Client: The target is a type II toxin-antitoxin system VapC family toxin from Nocardia.

Its sequence is: MSFLLDTNIVSELRKSEDRRDRNVDRWARDLSPSDTYLSVITLLELRAGIENKRRCDPAQARALDHWLNDGVLPTYAGRVLDIDQRVAEIAARLHVPHRRPAHDALIAATATAYGLTLATRNAADFRPMGITFVNPWEEN

The starting minibinder is: MSVSLQDVKKDFDLSDEETQAIAFLIFLGIDAEEFLKQYEIIKKLKNSEAEEELRKLFKKVYKEYKEKGKLSSEDARKLMKEMEELRKKYQ

A model of the two together, with the target as the first chain:
């Protein structure tokens, strides 16, 4: 089974084992790295969060820079999924009949286009979109 | 100015897969600044035996991944501990 990881999963996995949710930690132990993917929107969100952190805690922002540049990006080289026309057209349909948060619609559309299961804490945000997802914070 | 994982890759002639295995451990919560700091400390010793042991340690990460089929936070802690032990051995 292949997963598209939402920003909250990626952020949780960065935490040390003793600070990470036990269910997420257990879920992640059984993953093969090659079976996980990121959306380019997740990279956007991670970078934007780092830039916001830089305003109030530059030392933490620098630590996150190193984690992103030396951990995330090399790990996912070749497995960051772009927003192309197919993804955009799927995302457009998710805004009907109800407008959705734009980033969530793009992430859901990416998962649909590539046949991936979305891993996210925010099941309530994605459930109305009718995609396949898992919430690793919940016990299986 | 600052050292990166790409510098480590070039310095030790690591494959893409070997480098990605280390990157995955950083992704799983190795403090990247501390990892790179330990790398630099060991490199500044200018000791060929220390550098050969470090190169083998880095290549072993991917070898264990291939054998076990996964890497975890336990592997990340093991790598950092082994680097610290190597540093103390040659300091």
């Amino acid at each position: 089974m292949s997963f598209l990881l939402d920003t909250n999963i990626v952020s949780e996995l960065r935490k040390s084992e003793d600070r990470r949710d036990r269910n997420v930690d257990r879920w992640a132990r059984d993953l093969s790295p090659s079976d996980t993917y990121l959306s380019v929107i997740t990279l956007l969100e991670l970078r934007a969060g780092i830039e916001n952190k830089r305003r109030c805690d530059p030392a933490q922002a620098r630590a996150l820079d190193h984690w992103l540049n030396d951990g995330v990006l090399p790990t996912y080289a070749g497995r960051v999924l772009d927003i192309d026309q197919r993804v955009a057209e799927i995302a457009a349909r998710l805004h009907v009949p109800h407008r959705r948060p734009a980033h969530d619609a793009l992430i859901a559309a990416t998962a649909t286009a590539y046949g991936l299961t979305l891993a996210t804490r925010n099941a309530a945000d994605f459930r109305p979109m009718g995609i396949t997802f898992v919430n690793p914070w919940e016990e299986n | 100015m600052s050292v990166s994982l790409q510098d480590v890759k070039k310095d030790f002639d690591l494959s893409d897969e070997e480098t990605q295995a280390i990157a995955f451990l950083i992704f799983l919560g190795i403090d990247a600044e501390e990892f790179l700091k330990q790398y630099e400390i060991i490199k500044k010793l200018k000791n060929s035996e220390a550098e050969e042991e470090l190169r083998k340690l880095f290549k072993k990460v991917y070898k264990e991944y291939k054998e076990k089929g996964k890497l975890s936070s336990e592997d990340a802690r093991k790598l950092m501990k082994e680097m610290e032990e190597l540093r103390k051995k040659y300091q």

Consultant: All structures and binding changes here are computed, not measured, with outcomes reflecting how a prediction model scores each variant's interface.

Client: The first step is Y65→L, in the binder's helix 4. What happens?

Consultant: Predicted binding is essentially unchanged. Tyrosine hydrogen-bonds to target S32 and rests against P33, while leucine keeps only the P33 contact. Binder Q20 also gains packing and a backbone hydrogen bond with target T75, which may offset the loss. The starting sequence remains the working design.

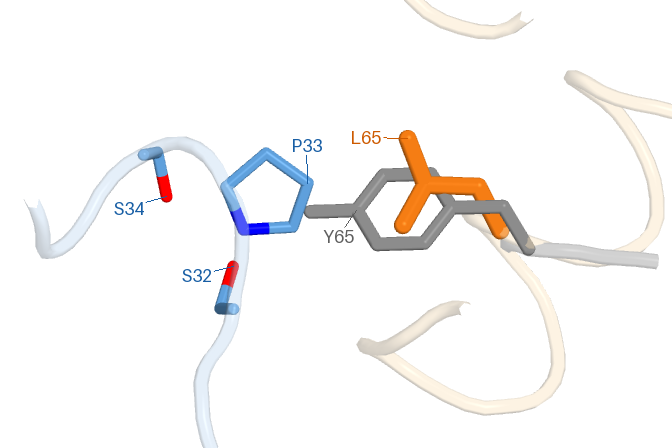
Y65→L beside target S32, P33 and S34, with the old side chain gray, the new one orange and target residues blue. Dashes in these pictures mark polar contacts in a single prediction; the text follows the consensus of the predictions, so the two can differ.

Client: What about L5→G, in helix 1?

Consultant: It is predicted to impair binding severely, so leucine stays. L5 lies against target D70 and P74 and makes a backbone hydrogen bond to D70. Glycine only grazes D70, and binder A23 loses its contact with target G71. Removing the side chain probably takes away an anchor, and glycine's flexibility may also loosen the helix.

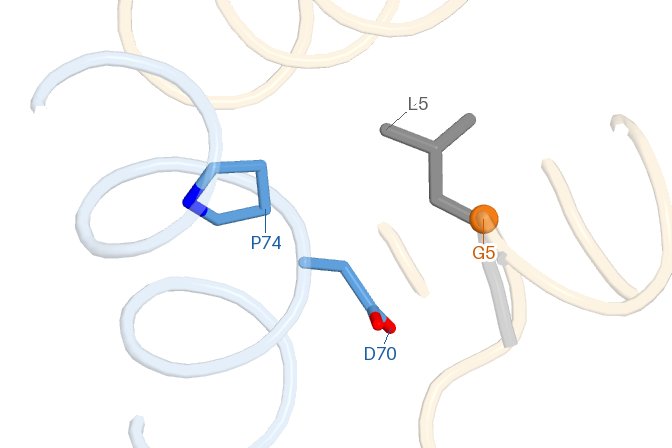
L5→G with target D70 and P74.

Client: How does A23→V fare in helix 2?

Consultant: It is far inferior by the score and is dropped. Alanine nestles among target G71, P74 and T75, with a backbone hydrogen bond to T75. The valine variant cannot be placed reliably on the target, so its contacts are unknown. A plausible reading is that a branched side chain does not fit so close an approach.

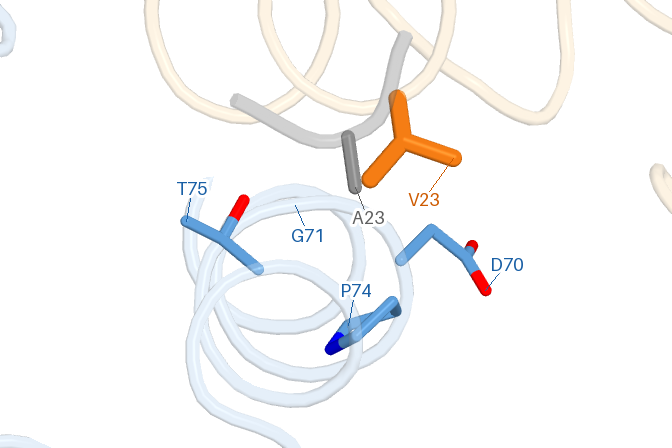
A23→V with target D70, G71, P74 and T75.

Client: And R77→V, in helix 5?

Consultant: That substitution is computed to be neutral, and arginine stays. The salt bridge to target E17 disappears, valine finds no lasting partner, and binder A23 loses contact with target G71. The bridge apparently contributes little, as is common for charge pairs that compete with water.

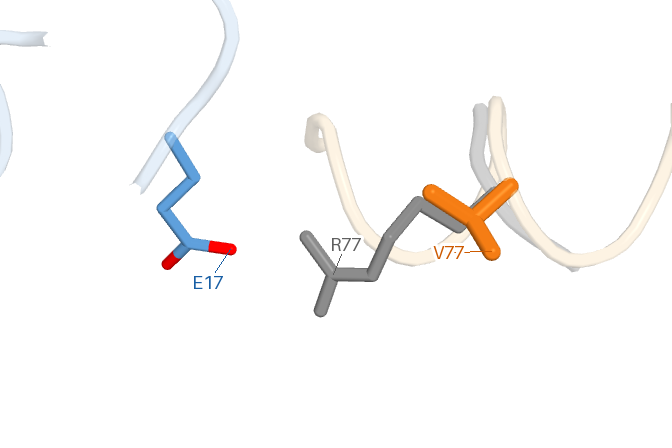
R77→V with target E17.

Client: What does L36→F do in helix 3?

Consultant: It leaves the score about level and is not adopted. Leucine only brushes target H66 and D70, whereas phenylalanine settles against D70, and binder Q20 gains a hydrogen bond to the target's T75 backbone. However, binder L5 and A23 lose their respective contacts with target P74 and G71, so gains and losses may cancel.

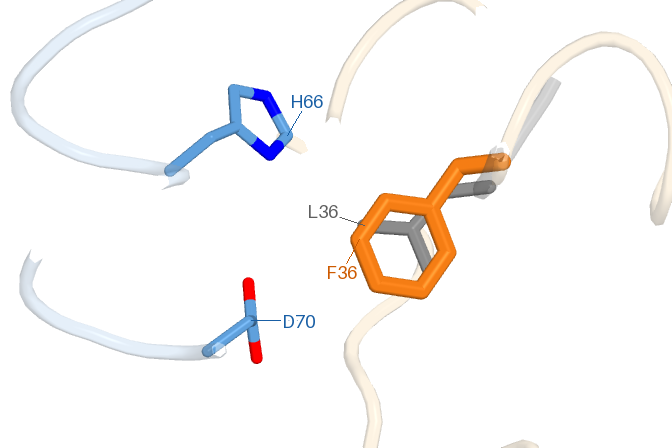
L36→F with target H66 and D70.

Client: What comes of F27→M, in helix 2?

Consultant: It is predicted to improve binding and enters the working design. Phenylalanine contacts a largely hydrophobic target patch of V10, L13, W67, G71, V72 and Y76. Methionine keeps G71, V72, Y76 and the backbone hydrogen bond to W67, and adds T75, while giving up the other packing. Its flexible, nonpolar chain may fit this surface more comfortably than a rigid ring.

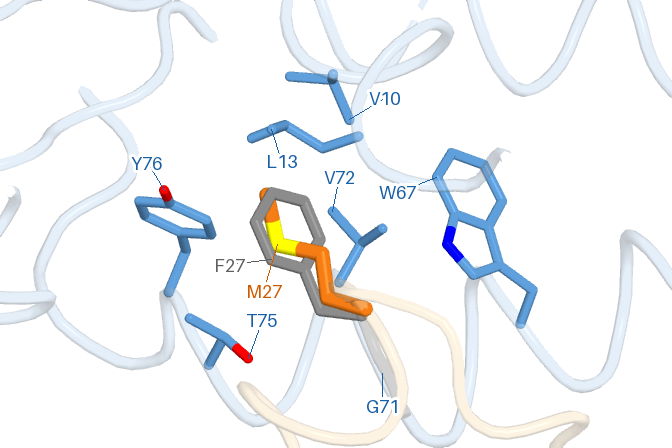
F27→M with target V10, L13, W67, G71, V72, T75 and Y76.

Client: With M27 in place, what about A23→H in helix 2?

Consultant: This step is computed to be strongly unfavorable, so alanine remains. Histidine keeps target P74 and hydrogen-bonds to the D70 backbone, but loses alanine's contacts with G71 and T75. Binder L5 also loses its bond to target D70 and its packing with P74, and binder Q20 its bond to the target's A77 backbone. As with valine, extra bulk seems to disturb how the helix seats.

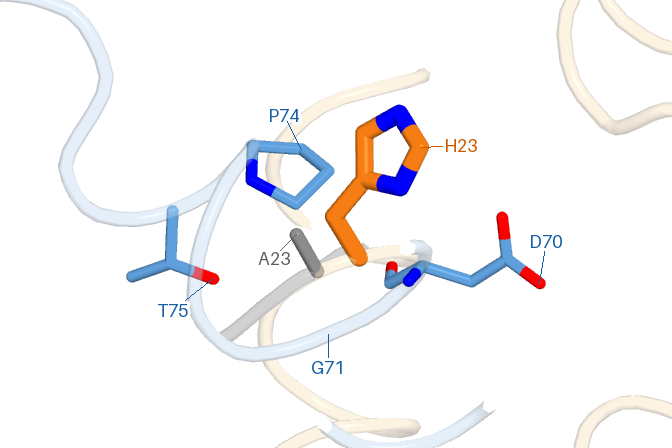
A23→H with target D70, G71, P74 and T75.

Client: And the neighboring substitution, F24→Y?

Consultant: It is superior by the score and is carried forward. Both rings lie against target P33 and T75, and both residues make a backbone hydrogen bond to T75. The added hydroxyl has no evident partner, so the contacts do not explain the gain.

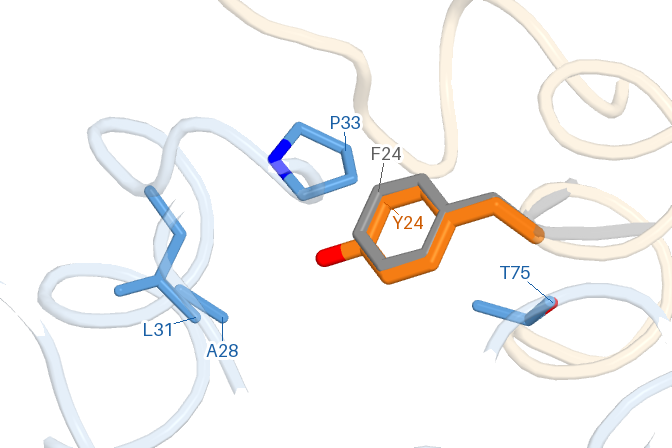
F24→Y with target A28, L31, P33 and T75.

Client: How does A23→G, in the same helix, compare?

Consultant: Predicted binding hardly moves, and the working design keeps alanine. Glycine preserves the backbone hydrogen bond to target T75 but loses the packing with G71, P74 and T75, while binder M27 loses target G71. Set beside valine and histidine, this suggests that being small matters more here than the methyl group's contacts.

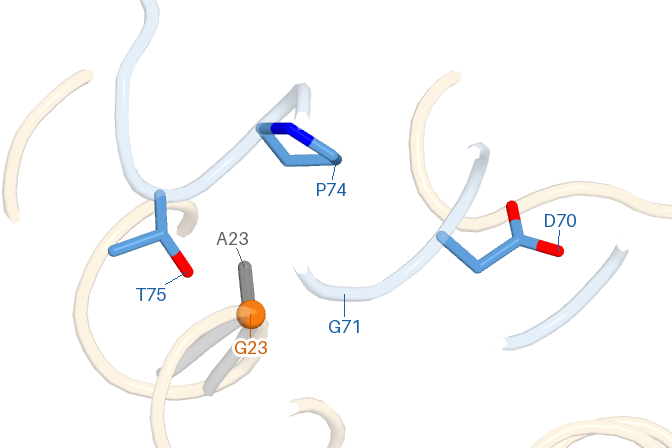
A23→G with target D70, G71, P74 and T75.

Client: What is the effect of R77→Y in helix 5?

Consultant: It scores about the same and is set aside. Tyrosine trades the salt bridge with target E17 for glancing contact with S16 and E17. This agrees with the valine result: the positive charge appears dispensable.

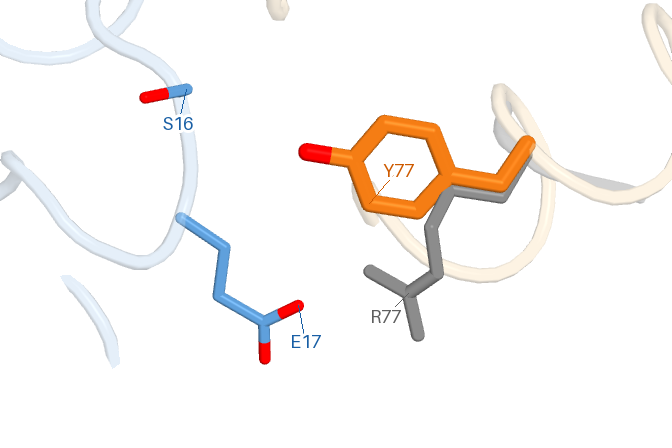
R77→Y with target S16 and E17.

Client: What about Y24→L, in helix 2?

Consultant: It is predicted to diminish binding sharply, so tyrosine stays. Leucine keeps the contacts with target P33 and T75, including the backbone hydrogen bond, but its neighbors change. Binder A23, M27 and L28 lose their packing with target T75, V10 and L13, respectively, although binder Q20 gains a bond to the target's P74 backbone. The aromatic ring may help position the whole helix.

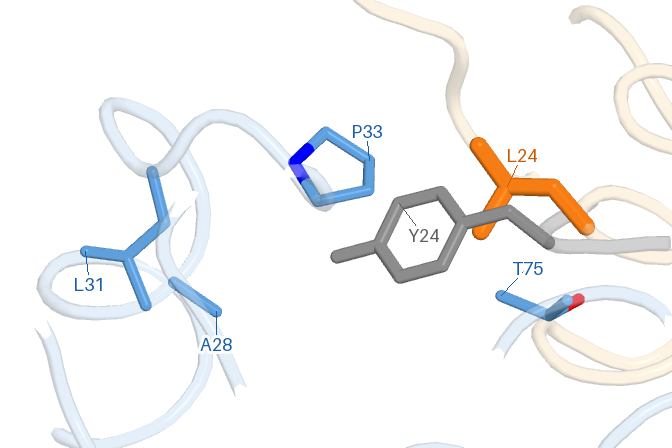
Y24→L with target A28, L31, P33 and T75.

Client: And S72→V, in the loop before helix 5?

Consultant: No real change in binding is predicted, and serine is retained. Serine scarcely reaches target R29, while valine leans against it. That extra contact seems too peripheral to matter.

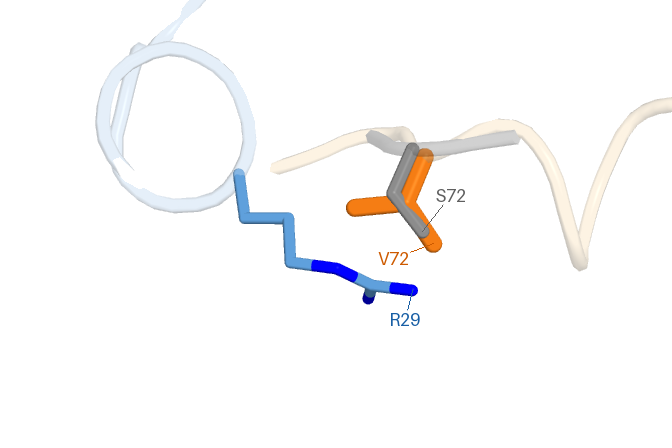
S72→V with target R29.

Client: In the same loop, how does K70→E turn out?

Consultant: It is computed to be highly unfavorable and is discarded. Lysine forms a salt bridge with target D30, whereas glutamate pairs with R29, and binder Q20 loses its hydrogen bond to the target's A77 backbone. The two bridges are apparently not interchangeable, perhaps because a negative charge near D30 shifts the binder's position.

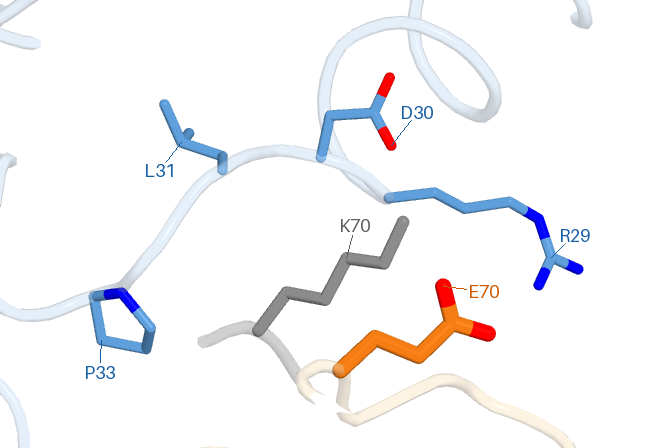
K70→E with target R29, D30, L31 and P33.

Client: What does L28→I do in helix 2?

Consultant: It is predicted to boost binding and joins the working design. Isoleucine keeps the backbone hydrogen bond to target R20 but lacks leucine's packing against L13. Nothing new forms, so the contacts leave this gain unexplained.

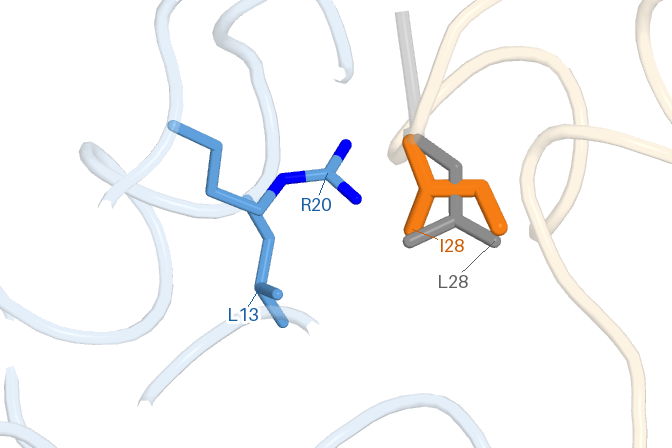
L28→I with target L13 and R20.

Client: How about the loop substitution L71→Q?

Consultant: It is level by the score, so leucine remains. Leucine skims target A28, L31 and P33, while glutamine sits more firmly against P33. As at binder position 72, closer loop contact brings no predicted benefit.

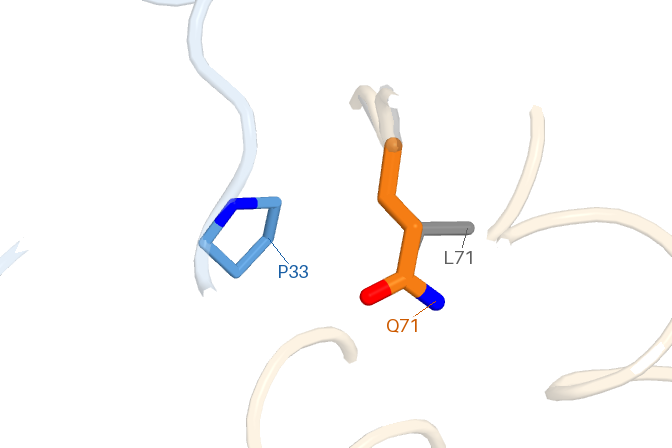
L71→Q with target P33.

Client: What happens with Y24→Q, in helix 2?

Consultant: It is predicted to impair binding greatly and is rejected. Glutamine keeps target P33 and the backbone bond to T75, but both it and binder A23 stop packing against T75. Binder E33 and Y65 lose hydrogen bonds to target H66 and S32, respectively. New contacts of binder E33 with target A63 and binder L36 with target H66 apparently cannot compensate. Together with leucine, this points to a need for an aromatic ring.

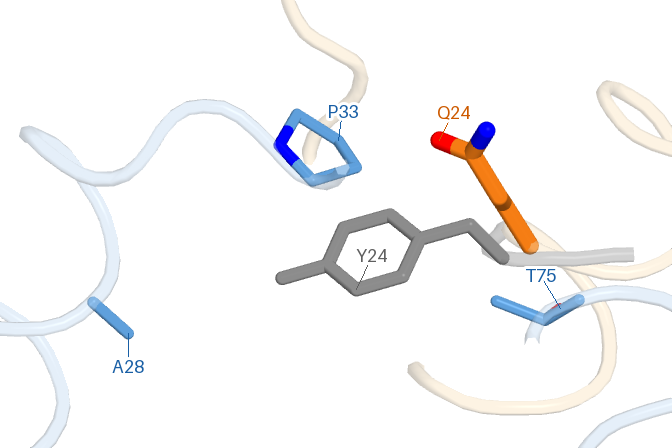
Y24→Q with target A28, P33 and T75.

Client: And S73→Q, in helix 5?

Consultant: The computed effect is negligible, and serine stays. Serine touches target E17 and hydrogen-bonds to R20. The longer glutamine instead bonds to the backbone of target K15 and E17 and lies along S16, E17 and R20. The cost of ordering a flexible side chain may cancel the added contacts.

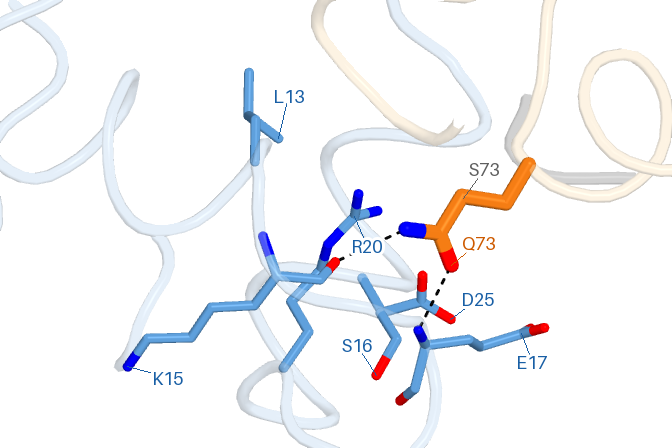
S73→Q with target K15, S16, E17 and R20.

Client: What is the outcome of Y65→V, in helix 4?

Consultant: It is inferior by the score, so tyrosine is kept. In the working design, Y65 rests on target P33 and hydrogen-bonds to S32 and to both the side chain and backbone of S34. Valine holds none of these contacts. Leucine kept P33 and was tolerated, so reaching that proline may be what counts, though that comparison was made in the starting design.

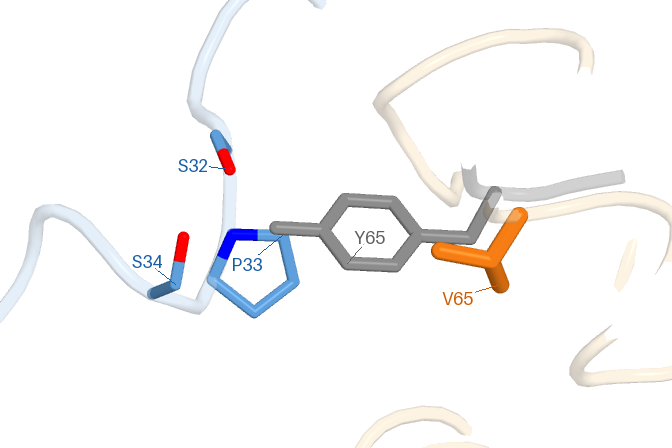
Y65→V with target S32, P33 and S34.

Client: Which design is best overall?

Consultant: The one carrying F27→M, F24→Y and L28→I, all in helix 2. It is far superior to the start by the score, and its interface is predicted with confidence.

Its sequence is: MSVSLQDVKKDFDLSDEETQAIAYLIMIGIDAEEFLKQYEIIKKLKNSEAEEELRKLFKKVYKEYKEKGKLSSEDARKLMKEMEELRKKYQ

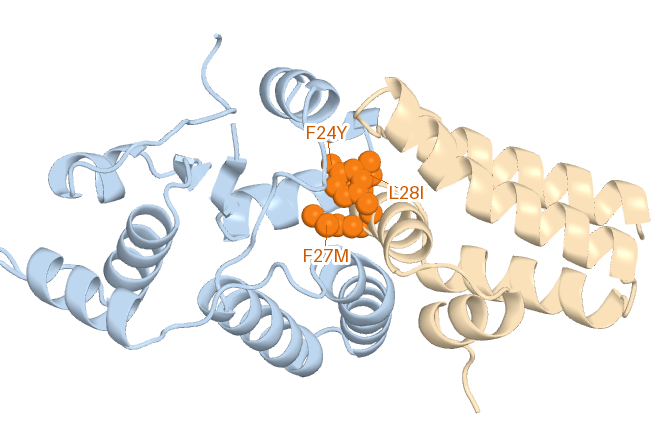
The final complex, with the target pale blue, the binder pale orange and the side chains of F24→Y, F27→M and L28→I as orange spheres.

Client: So what does this target want from a binder?

Consultant: The predictions favor a helix seated closely against the target's D70 to Y76 stretch. On that binder helix, they favor a tiny residue at 23, alanine or glycine, and an aromatic ring at 24, preferably tyrosine, against target P33 and T75. Flexible methionine at 27 suits the hydrophobic patch around target V72 and Y76, and isoleucine is preferred to leucine at binder position 28.

Around this core, they favor keeping binder L5 against target D70 and P74, binder K70 paired with target D30, and a side chain at binder position 65 long enough to reach target P33. Binder positions 36, 71, 72, 73 and 77 tolerate the substitutions tried, without predicted gain. The changes to avoid in the binder are added bulk at 23, loss of the ring at 24, glycine at 5, glutamate at 70 and, less severely, valine at 65.